User: An exposed strand edge offers backbone hydrogen bonds, but a partner must also suit the greasy and charged side chains around it. How does a minibinder handle such a site on an Asp23/Gls24 family envelope stress response protein?

Target: MSENGSLGAVRVANEVIASIAALAACEVEGVEEMDEAAARHFGDWVRRQAAHRGVRVHIEGDRSIHLEVFITVDSEAKLADVAASVQSNVVEATERMLGLEVGEVNVFVSSVAFAS

Starting binder, 87 residues: SLLENMVIRFKLPRGASRRLRRRVAERVSDIEPSIVRRLEGHRQRVNFNLRRRGGRIYHRTRIFAGGEVVTIEVEMDEPTEEDEEED

Folding the sequences together gives this model.
Amino acid sequence: MSENGSLGAVRVANEVIASIAALAACEVEGVEEMDEAAARHFGDWVRRQAAHRGVRVHIEGDRSIHLEVFITVDSEAKLADVAASVQSNVVEATERMLGLEVGEVNVFVSSVAFAS
Amino acid sequence: SLLENMVIRFKLPRGASRRLRRRVAERVSDIEPSIVRRLEGHRQRVNFNLRRRGGRIYHRTRIFAGGEVVTIEVEMDEPTEEDEEED
């Protein structure tokens, strides 16, 4: 199960997945930064797993990766376009690295950066 | 919350043409910014959920401002290699 005797190994794997996802998200034009504070306070899941680098990871069953990704986006960017690019890049990076299917990418734009 | 739960849904039939899928994407792109502008001055969070299941994709956008939630949902066929070659 997700809380089996390999708890330390699962936690390490989640941190690696989160790091991959965070790097992929930040590569997308329009993403200012990961919102680590928001990742600790928001999300759709029961809070049983710590966020790492603005990403929460849940592996459902033994093969489906579910991600919550929290980002700050530039005010001039189209949020939907940025989110779609984040979703695509995160899926590609994560699946390539681990060989596991990403079944869900849940992107939270928790803040918008304004510059004038 | 119960007063502000608005849902806008685009459920495309299986086999919907690329032209129809593109047109829906354009309409969503037009709607979202107008909602964001209408809610300026409030603390906002936006959530974009993508699920893939059974050859379909399910995209859900939720815009939270105060106690209000506006939801935009799109369900369509997952893009194929042929669909991606055009753009």
């Amino acid at each position: 199960m997700s809380e089996n005797g390999s708890l330390g190994a699962v936690r390490v794997a989640n941190e690696v997945i989160a790091s991959i996802a965070a790097l992929a998200a930040c590569e997308v034009e329009g993403v200012e930064e990961m919102d680590e504070a928001a990742a600790r306070h928001f999300g759709d899941w029961v809070r049983r797993q710590a966020a790492h680098r603005g990403v929460r990871v849940h592996i459902e069953g033994d093969r489906s990766i579910h991600l919550e990704v929290f980002i700050t986006v530039d005010s001039e960017a189209k949020l939907a376009d940025v989110a779609a690019s984040v979703q695509s890049n995160v899926v590609e990076a994560t699946e390539r690295m681990l060989g596991l299917e990403v079944g869900e990418v849940n992107v939270f734009v928790s803040s918008v950066a304004f510059a004038s | 919350s119960l007063l502000e739960n608005m849902v806008i849904r685009f459920k495309l039939p299986r086999g919907a043409s690329r032209r129809l899928r593109r047109r829906v994407a354009e309409r969503v792109s037009d709607i979202e910014p107008s909602i964001v502008r209408r809610l300026e001055g409030h603390r906002q969070r936006v959530n974009f959920n993508l699920r893939r299941r059974g050859g379909r994709i399910y995209h859900r956008t939720r815009i939270f401002a105060g106690g209000e939630v506006v939801t935009i949902e799109v369900e369509m066929d997952e893009p194929t290699e042929e669909d991606e070659e055009e753009d």

Expert: Every structure and binding effect here is predicted by a model, and none is measured. The binder's second strand pairs with the target's edge from G103 to V109. Binder F48 rests against target L79, A80, A83 and V109, while binder R51, R52 and R62 form salt bridges with target E104, E95 and D44, respectively. Each round mutates the running best binder, initially this one, and is compared with it.

User: What does P33E do?

Expert: Predicted affinity increases, and E33 is carried forward. The proline, in the binder's first helix, has no lasting target contact, while glutamate grazes target K78. Removing a proline may steady the helix, and a negative charge may suit the nearby lysine.

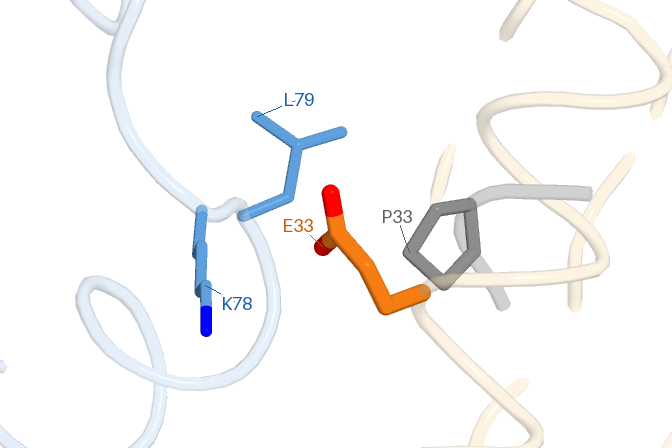
P33E is shown near target K78 and L79, with the old side chain gray, the new one orange and target residues blue. Dashes in these pictures mark polar contacts in a single prediction; the text follows the consensus of the predictions, so the two can differ.

User: What about R62E?

Expert: Predicted affinity decreases sharply, so R62 stays. The arginine reaches from the third strand to target D44; with glutamate, the binder has no reliable placement. Replacing a salt bridge with like charges is the probable cause.

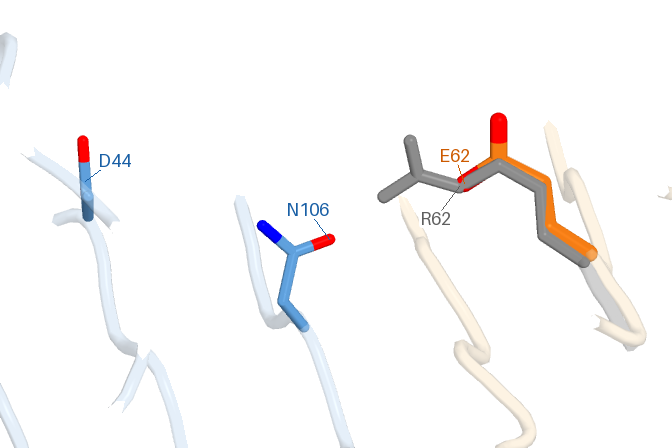
R62E is shown with target D44 and N106.

User: How does F48W fare?

Expert: It comes out far behind in the prediction. Phenylalanine fits between the target's helix and strand, whereas the tryptophan variant has no dependable bound arrangement. The larger ring may not fit that space.

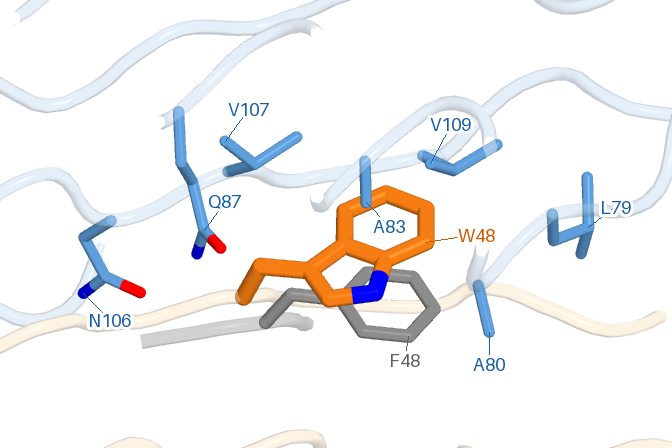
F48W is laid onto the earlier design's pose, beside target L79, A80, A83 and V109.

User: And Q44V/F48S?

Expert: Predicted affinity decreases greatly. Binder Q44, in a loop, only skims target S110, while F48 is well packed, and the variant cannot be placed with confidence. Trading that ring for a small polar serine is the likelier cause, though the mutations are not separated.

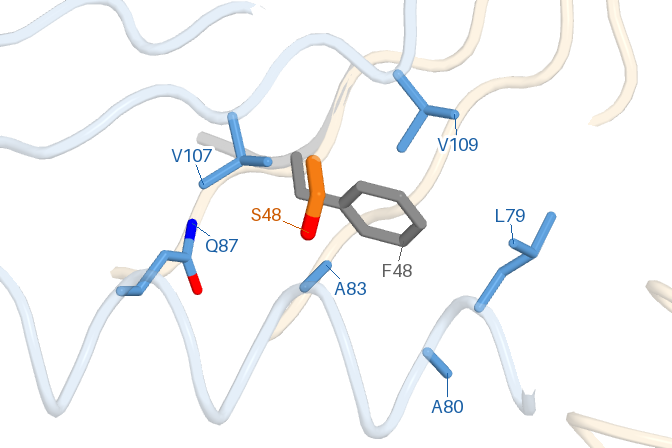
F48S is shown among target L79, A80, A83 and V109.

User: What happens with L50V?

Expert: The prediction puts it far behind. Leucine, on the second strand, lies against target Q87 and shares a backbone hydrogen bond with target V105. No convincing complex emerges with valine, which suits strands but may be too short here.

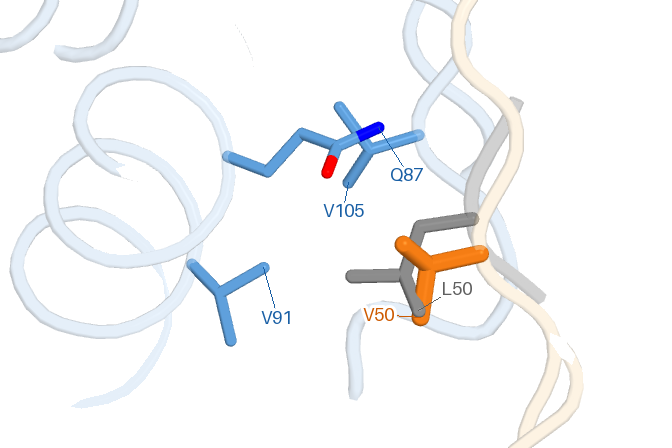
L50V is shown with target Q87, V91 and V105.

User: What comes of V36F/L50M?

Expert: Predicted affinity increases greatly, making this the running best. In the first helix, F36 packs against target L79, which valine hardly reaches. M50 keeps leucine's contacts and adds packing against target V105, and binder Q44 gains a backbone hydrogen bond with target S111. Both new side chains plausibly fill hydrophobic space better, but neither can take the credit alone.

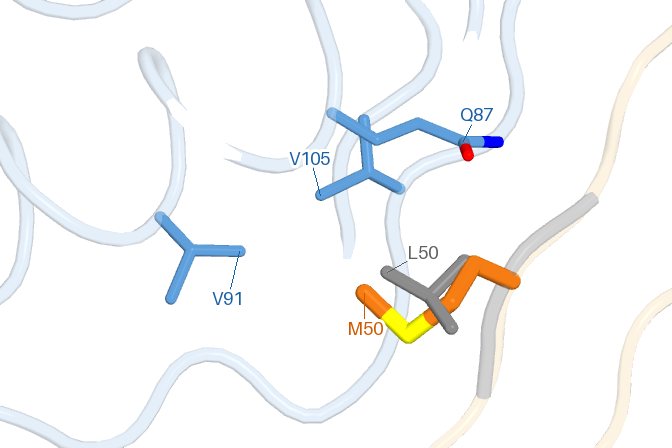
L50M is shown beside target Q87, V91 and V105.

User: How about E33D/G41Y?

Expert: It comes out far behind in the prediction. D33 forms a salt bridge with target K78, but Y41 loses glycine's faint contact with target A113 and F114, and binder Q44 loses its backbone bond to target S111. The loop may need glycine's flexibility, or aspartate may weaken the helix.

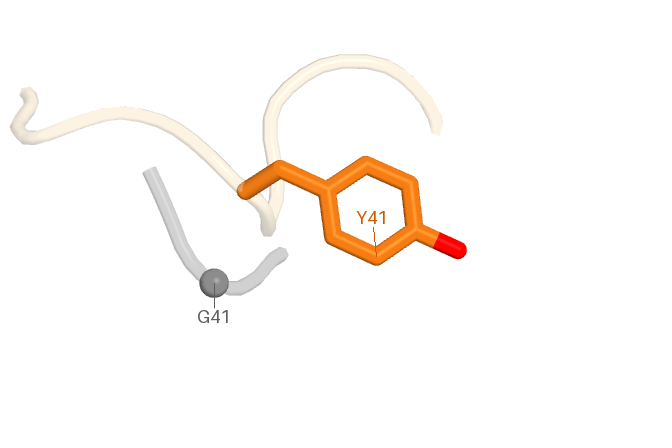
G41Y is shown with the old binder laid onto the new pose and no target residue close enough to draw.

User: What does Q44Y do?

Expert: Predicted affinity increases, and Y44 joins the running best. This loop residue keeps its backbone bond to target S111 and now packs against target L79 and S111. The ring's broad surface seems to outweigh the loss of binder N47's hydrogen bond to the target V107 backbone.

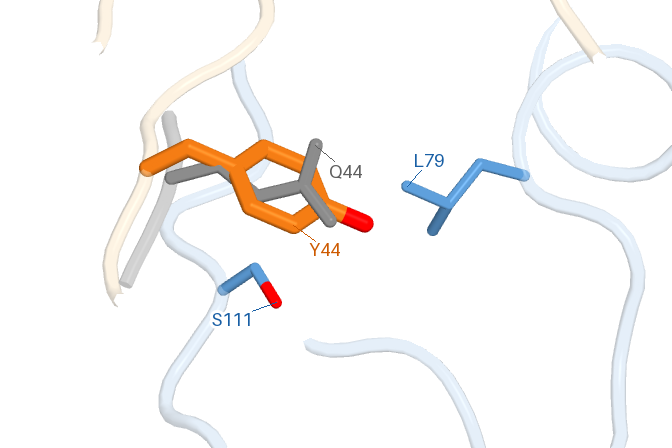
Q44Y is shown with target L79 and S111.

User: And Y44H/F48L?

Expert: There is a large decrease in predicted affinity. H44 gives up target S111 and only brushes L79. L48 keeps its strand pairing but shifts from target L79, A80 and A83 to A83 and A84, while binder F36 slips from target L79 to A80. Together, the smaller side chains appear to leave L79 poorly covered.

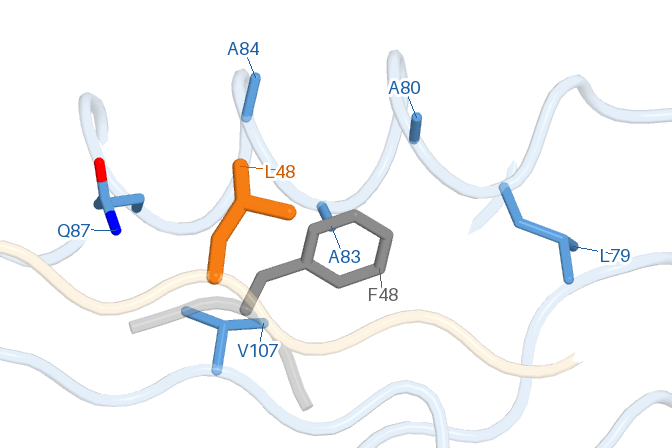
F48L is shown among target L79, A80, A83 and A84.

User: What is the effect of H42V?

Expert: Predicted affinity is essentially unchanged, and H42 stays. Histidine grazes target A113 and valine grazes target S111, so this loop position seems to contribute little with either.

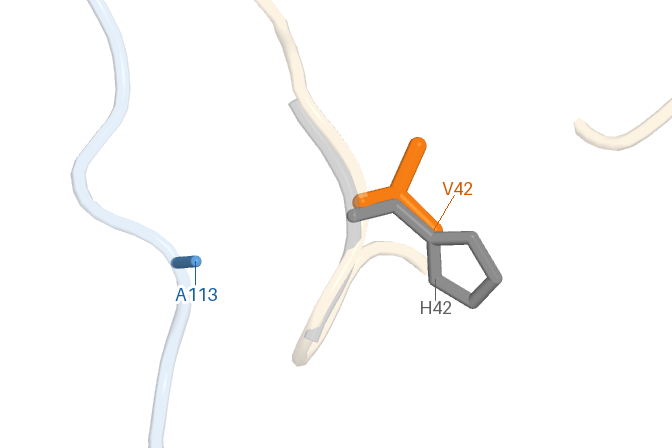
H42V is shown near target A113.

User: How does N47R/M50L compare?

Expert: It comes out behind in the prediction. On the second strand, R47 keeps asparagine's hydrogen bond to target N106 and its packing against F108. L50 loses methionine's packing against target V105, and binder R60 loses a salt bridge to target D44. This fits a preference for methionine, though R47 may share the blame.

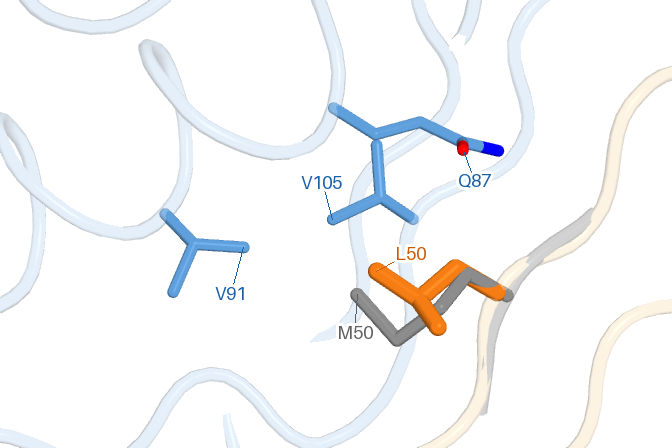
M50L is shown with target Q87, V91 and V105.

User: What about R45Y?

Expert: The two come out about level in the prediction, so the running best stands. At the start of the second strand, arginine leans on target F42, while tyrosine only skims target F42, V109 and S110. Binder N47 regains its bond to the target V107 backbone, perhaps offsetting the looser packing.

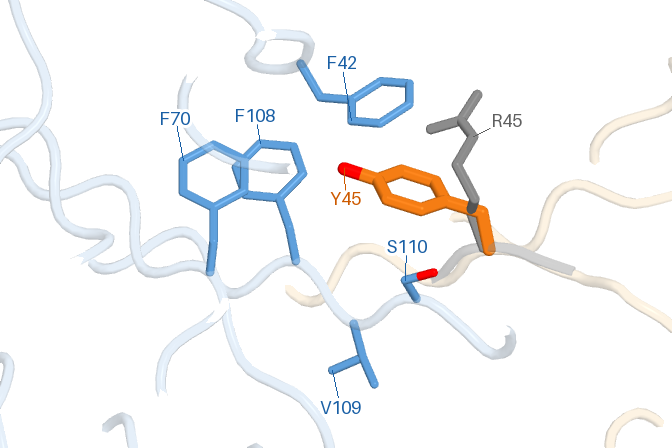
R45Y is shown near target F42, F108, V109 and S110.

User: What happens with N47H/M50N?

Expert: Predicted affinity decreases steeply. Binder N47 contacts target N106 and F108, and M50 contacts target Q87 and V105, but the variant yields no trustworthy complex. A short polar asparagine may be a poor substitute for methionine, although H47 could also contribute.

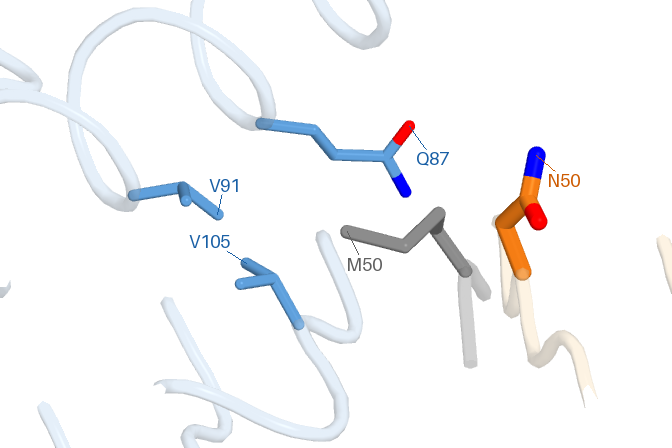
M50N is shown beside target Q87, V91 and V105.

User: And M50H on its own?

Expert: It falls far behind in the prediction. The backbone bond to target V105 survives, but packing against Q87 and V105 disappears. This isolates position 50 and suggests that a flexible nonpolar chain fits where a rigid polar ring does not.

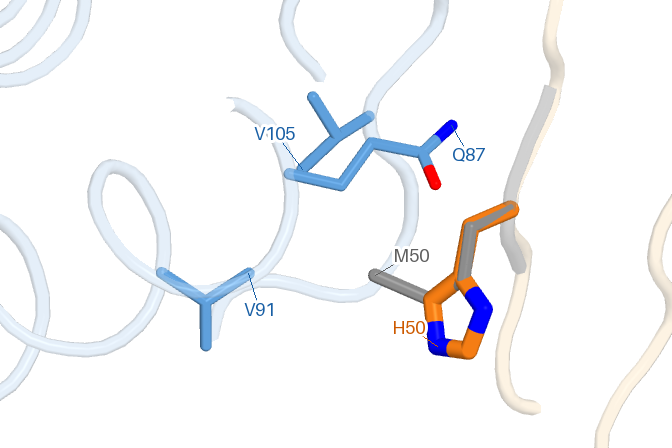
M50H is shown with target Q87, V91 and V105.

User: What does R51K do?

Expert: Predicted affinity holds roughly steady, and R51 is retained. Both long, positive side chains lie against target E104, which may make them interchangeable. Binder Y44 shifts from target S111 to V112 at no evident cost.

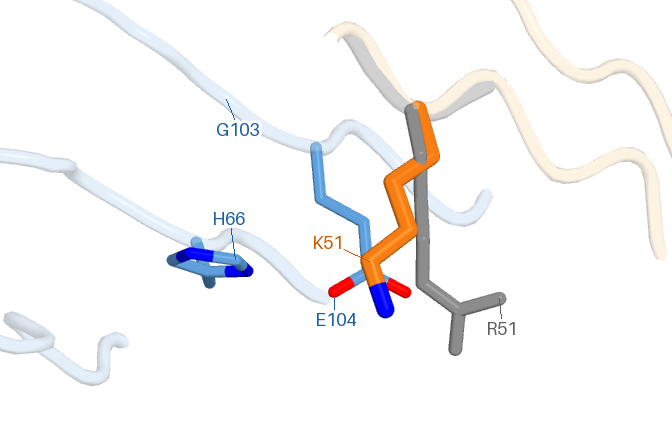
R51K is shown with target H66, G103 and E104.

User: How does V46W/N47L fare?

Expert: The prediction places it far behind. W46 keeps valine's backbone bond to target V109 and adds packing against L79; L47 still meets target F108 but loses the hydrogen bond to N106. Binder Y44 lets go of target S111, and binder R60 of target D44. Tryptophan's bulk may displace the neighbouring loop, or the missing polar bond may matter.

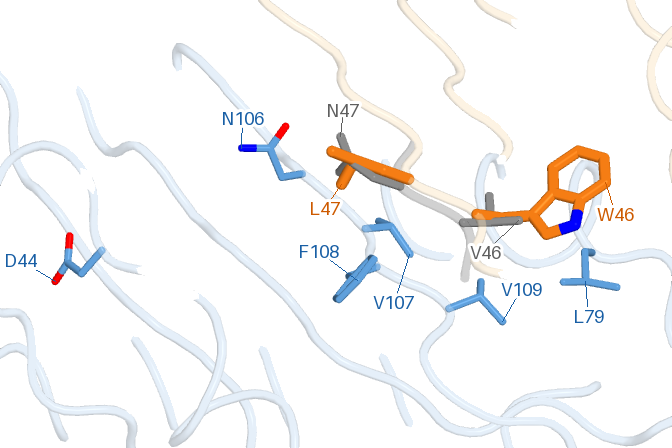
V46W/N47L is shown with target L79, N106, F108 and V109.

User: What comes of E32V/R45L?

Expert: It comes out ahead in the prediction and becomes the running best. In the first helix, V32 settles against target A80, which glutamate hardly touches. L45 keeps arginine's contact with target F42 and adds F108 and S110. Binder S29 now hydrogen-bonds to target D81, and binder E33 engages target K78 and the L79 backbone, though binder Y44 loses its backbone bond to target S111. Both mutations put nonpolar groups against nonpolar surface, a plausible shared explanation.

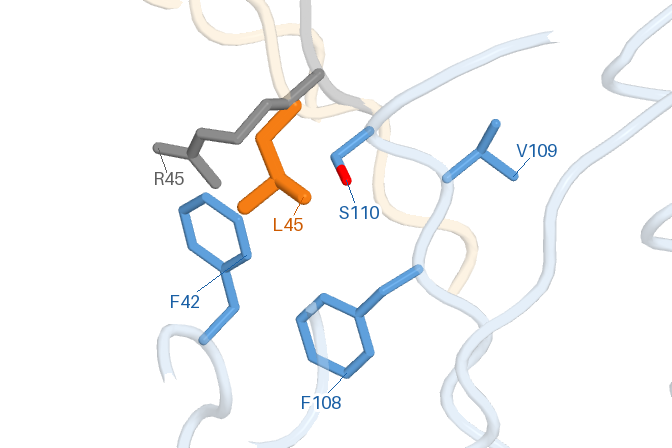
R45L is shown with target F42, F108, V109 and S110.

User: How about V32W/Y44N?

Expert: Predicted affinity decreases markedly. W32 still meets target A80, but N44 keeps none of tyrosine's contacts with target S110, S111 and V112. Binder S29 and E33 also lose their holds on the target. A bulky W32 may shift the helix while the smaller N44 releases the loop.

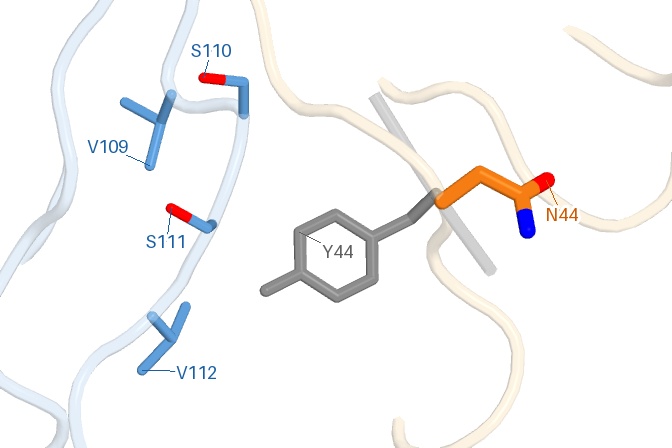
Y44N is shown near target S110, S111 and V112.

User: And E33R/Y44V?

Expert: It comes out far behind in the prediction. R33 puts a positive charge beside target K78, where glutamate packs. V44 touches target S111 and bonds to its backbone, but lacks tyrosine's contacts with S110 and V112. Binder S29 and V32 disengage, while binder F36 and G41 pick up target A113. Repulsion and the lost ring may both contribute.

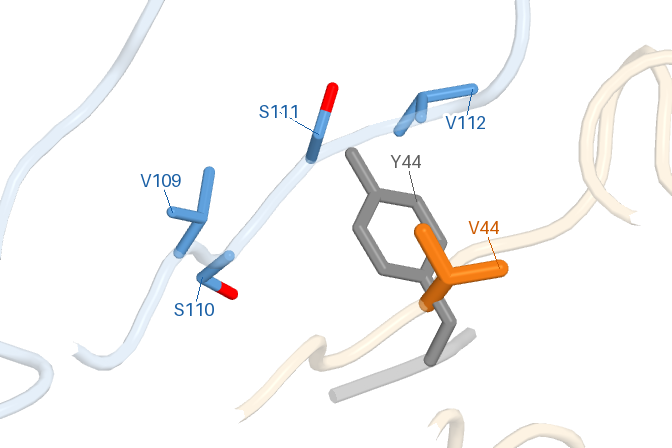
Y44V is shown near target S110, S111 and V112.

User: Which design is best overall?

Expert: The one carrying E32V/P33E/V36F/Q44Y/R45L/L50M. Its predicted affinity is far above that of the start, and its interface is modelled with confidence.

Its sequence: SLLENMVIRFKLPRGASRRLRRRVAERVSDIVESIFRRLEGHRYLVNFNMRRRGGRIYHRTRIFAGGEVVTIEVEMDEPTEEDEEED

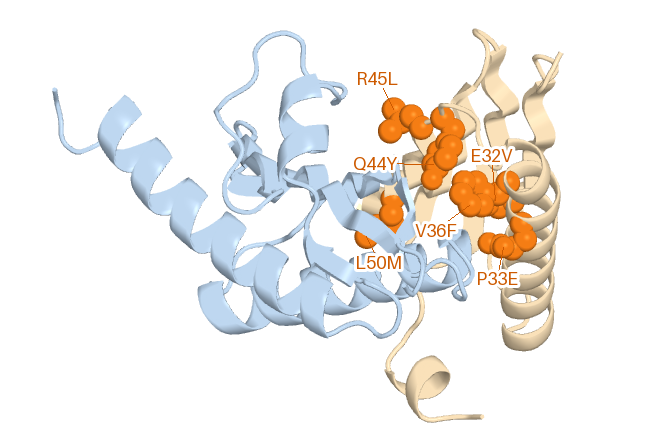
The final complex is shown with the target pale blue, the binder pale orange and side chains that differ from the start as orange spheres.

User: What does this target want from a binder?

Expert: The predictions favor a strand paired with the target's edge through the backbones of binder positions 46, 48, 50 and 52, supported by closely fitting side chains. That means phenylalanine at 48 against target L79, A80 and A83, and a long, flexible nonpolar residue at 50, preferably methionine, against target Q87 and V105. Binder N47 and N49 supply hydrogen bonds to target N106.

Around that strand, they favor tyrosine at binder position 44 and hydrophobic residues at 32, 36 and 45, facing target A80, L79 and the F42 and F108 rings, although those three gains come only in paired mutations. Charges are best kept complementary: binder E33 near target K78, arginine or lysine at 51 by target E104, R52 by target E95, and R60 and R62 by target D44.

The predictions disfavor like charges at binder 62 and probably 33, tryptophan and probably smaller residues at 48, and short or polar residues at 50. With less certainty, since the mutations come in pairs, they also disfavor bulky rings at 32, 41 or 46 and smaller replacements for Y44.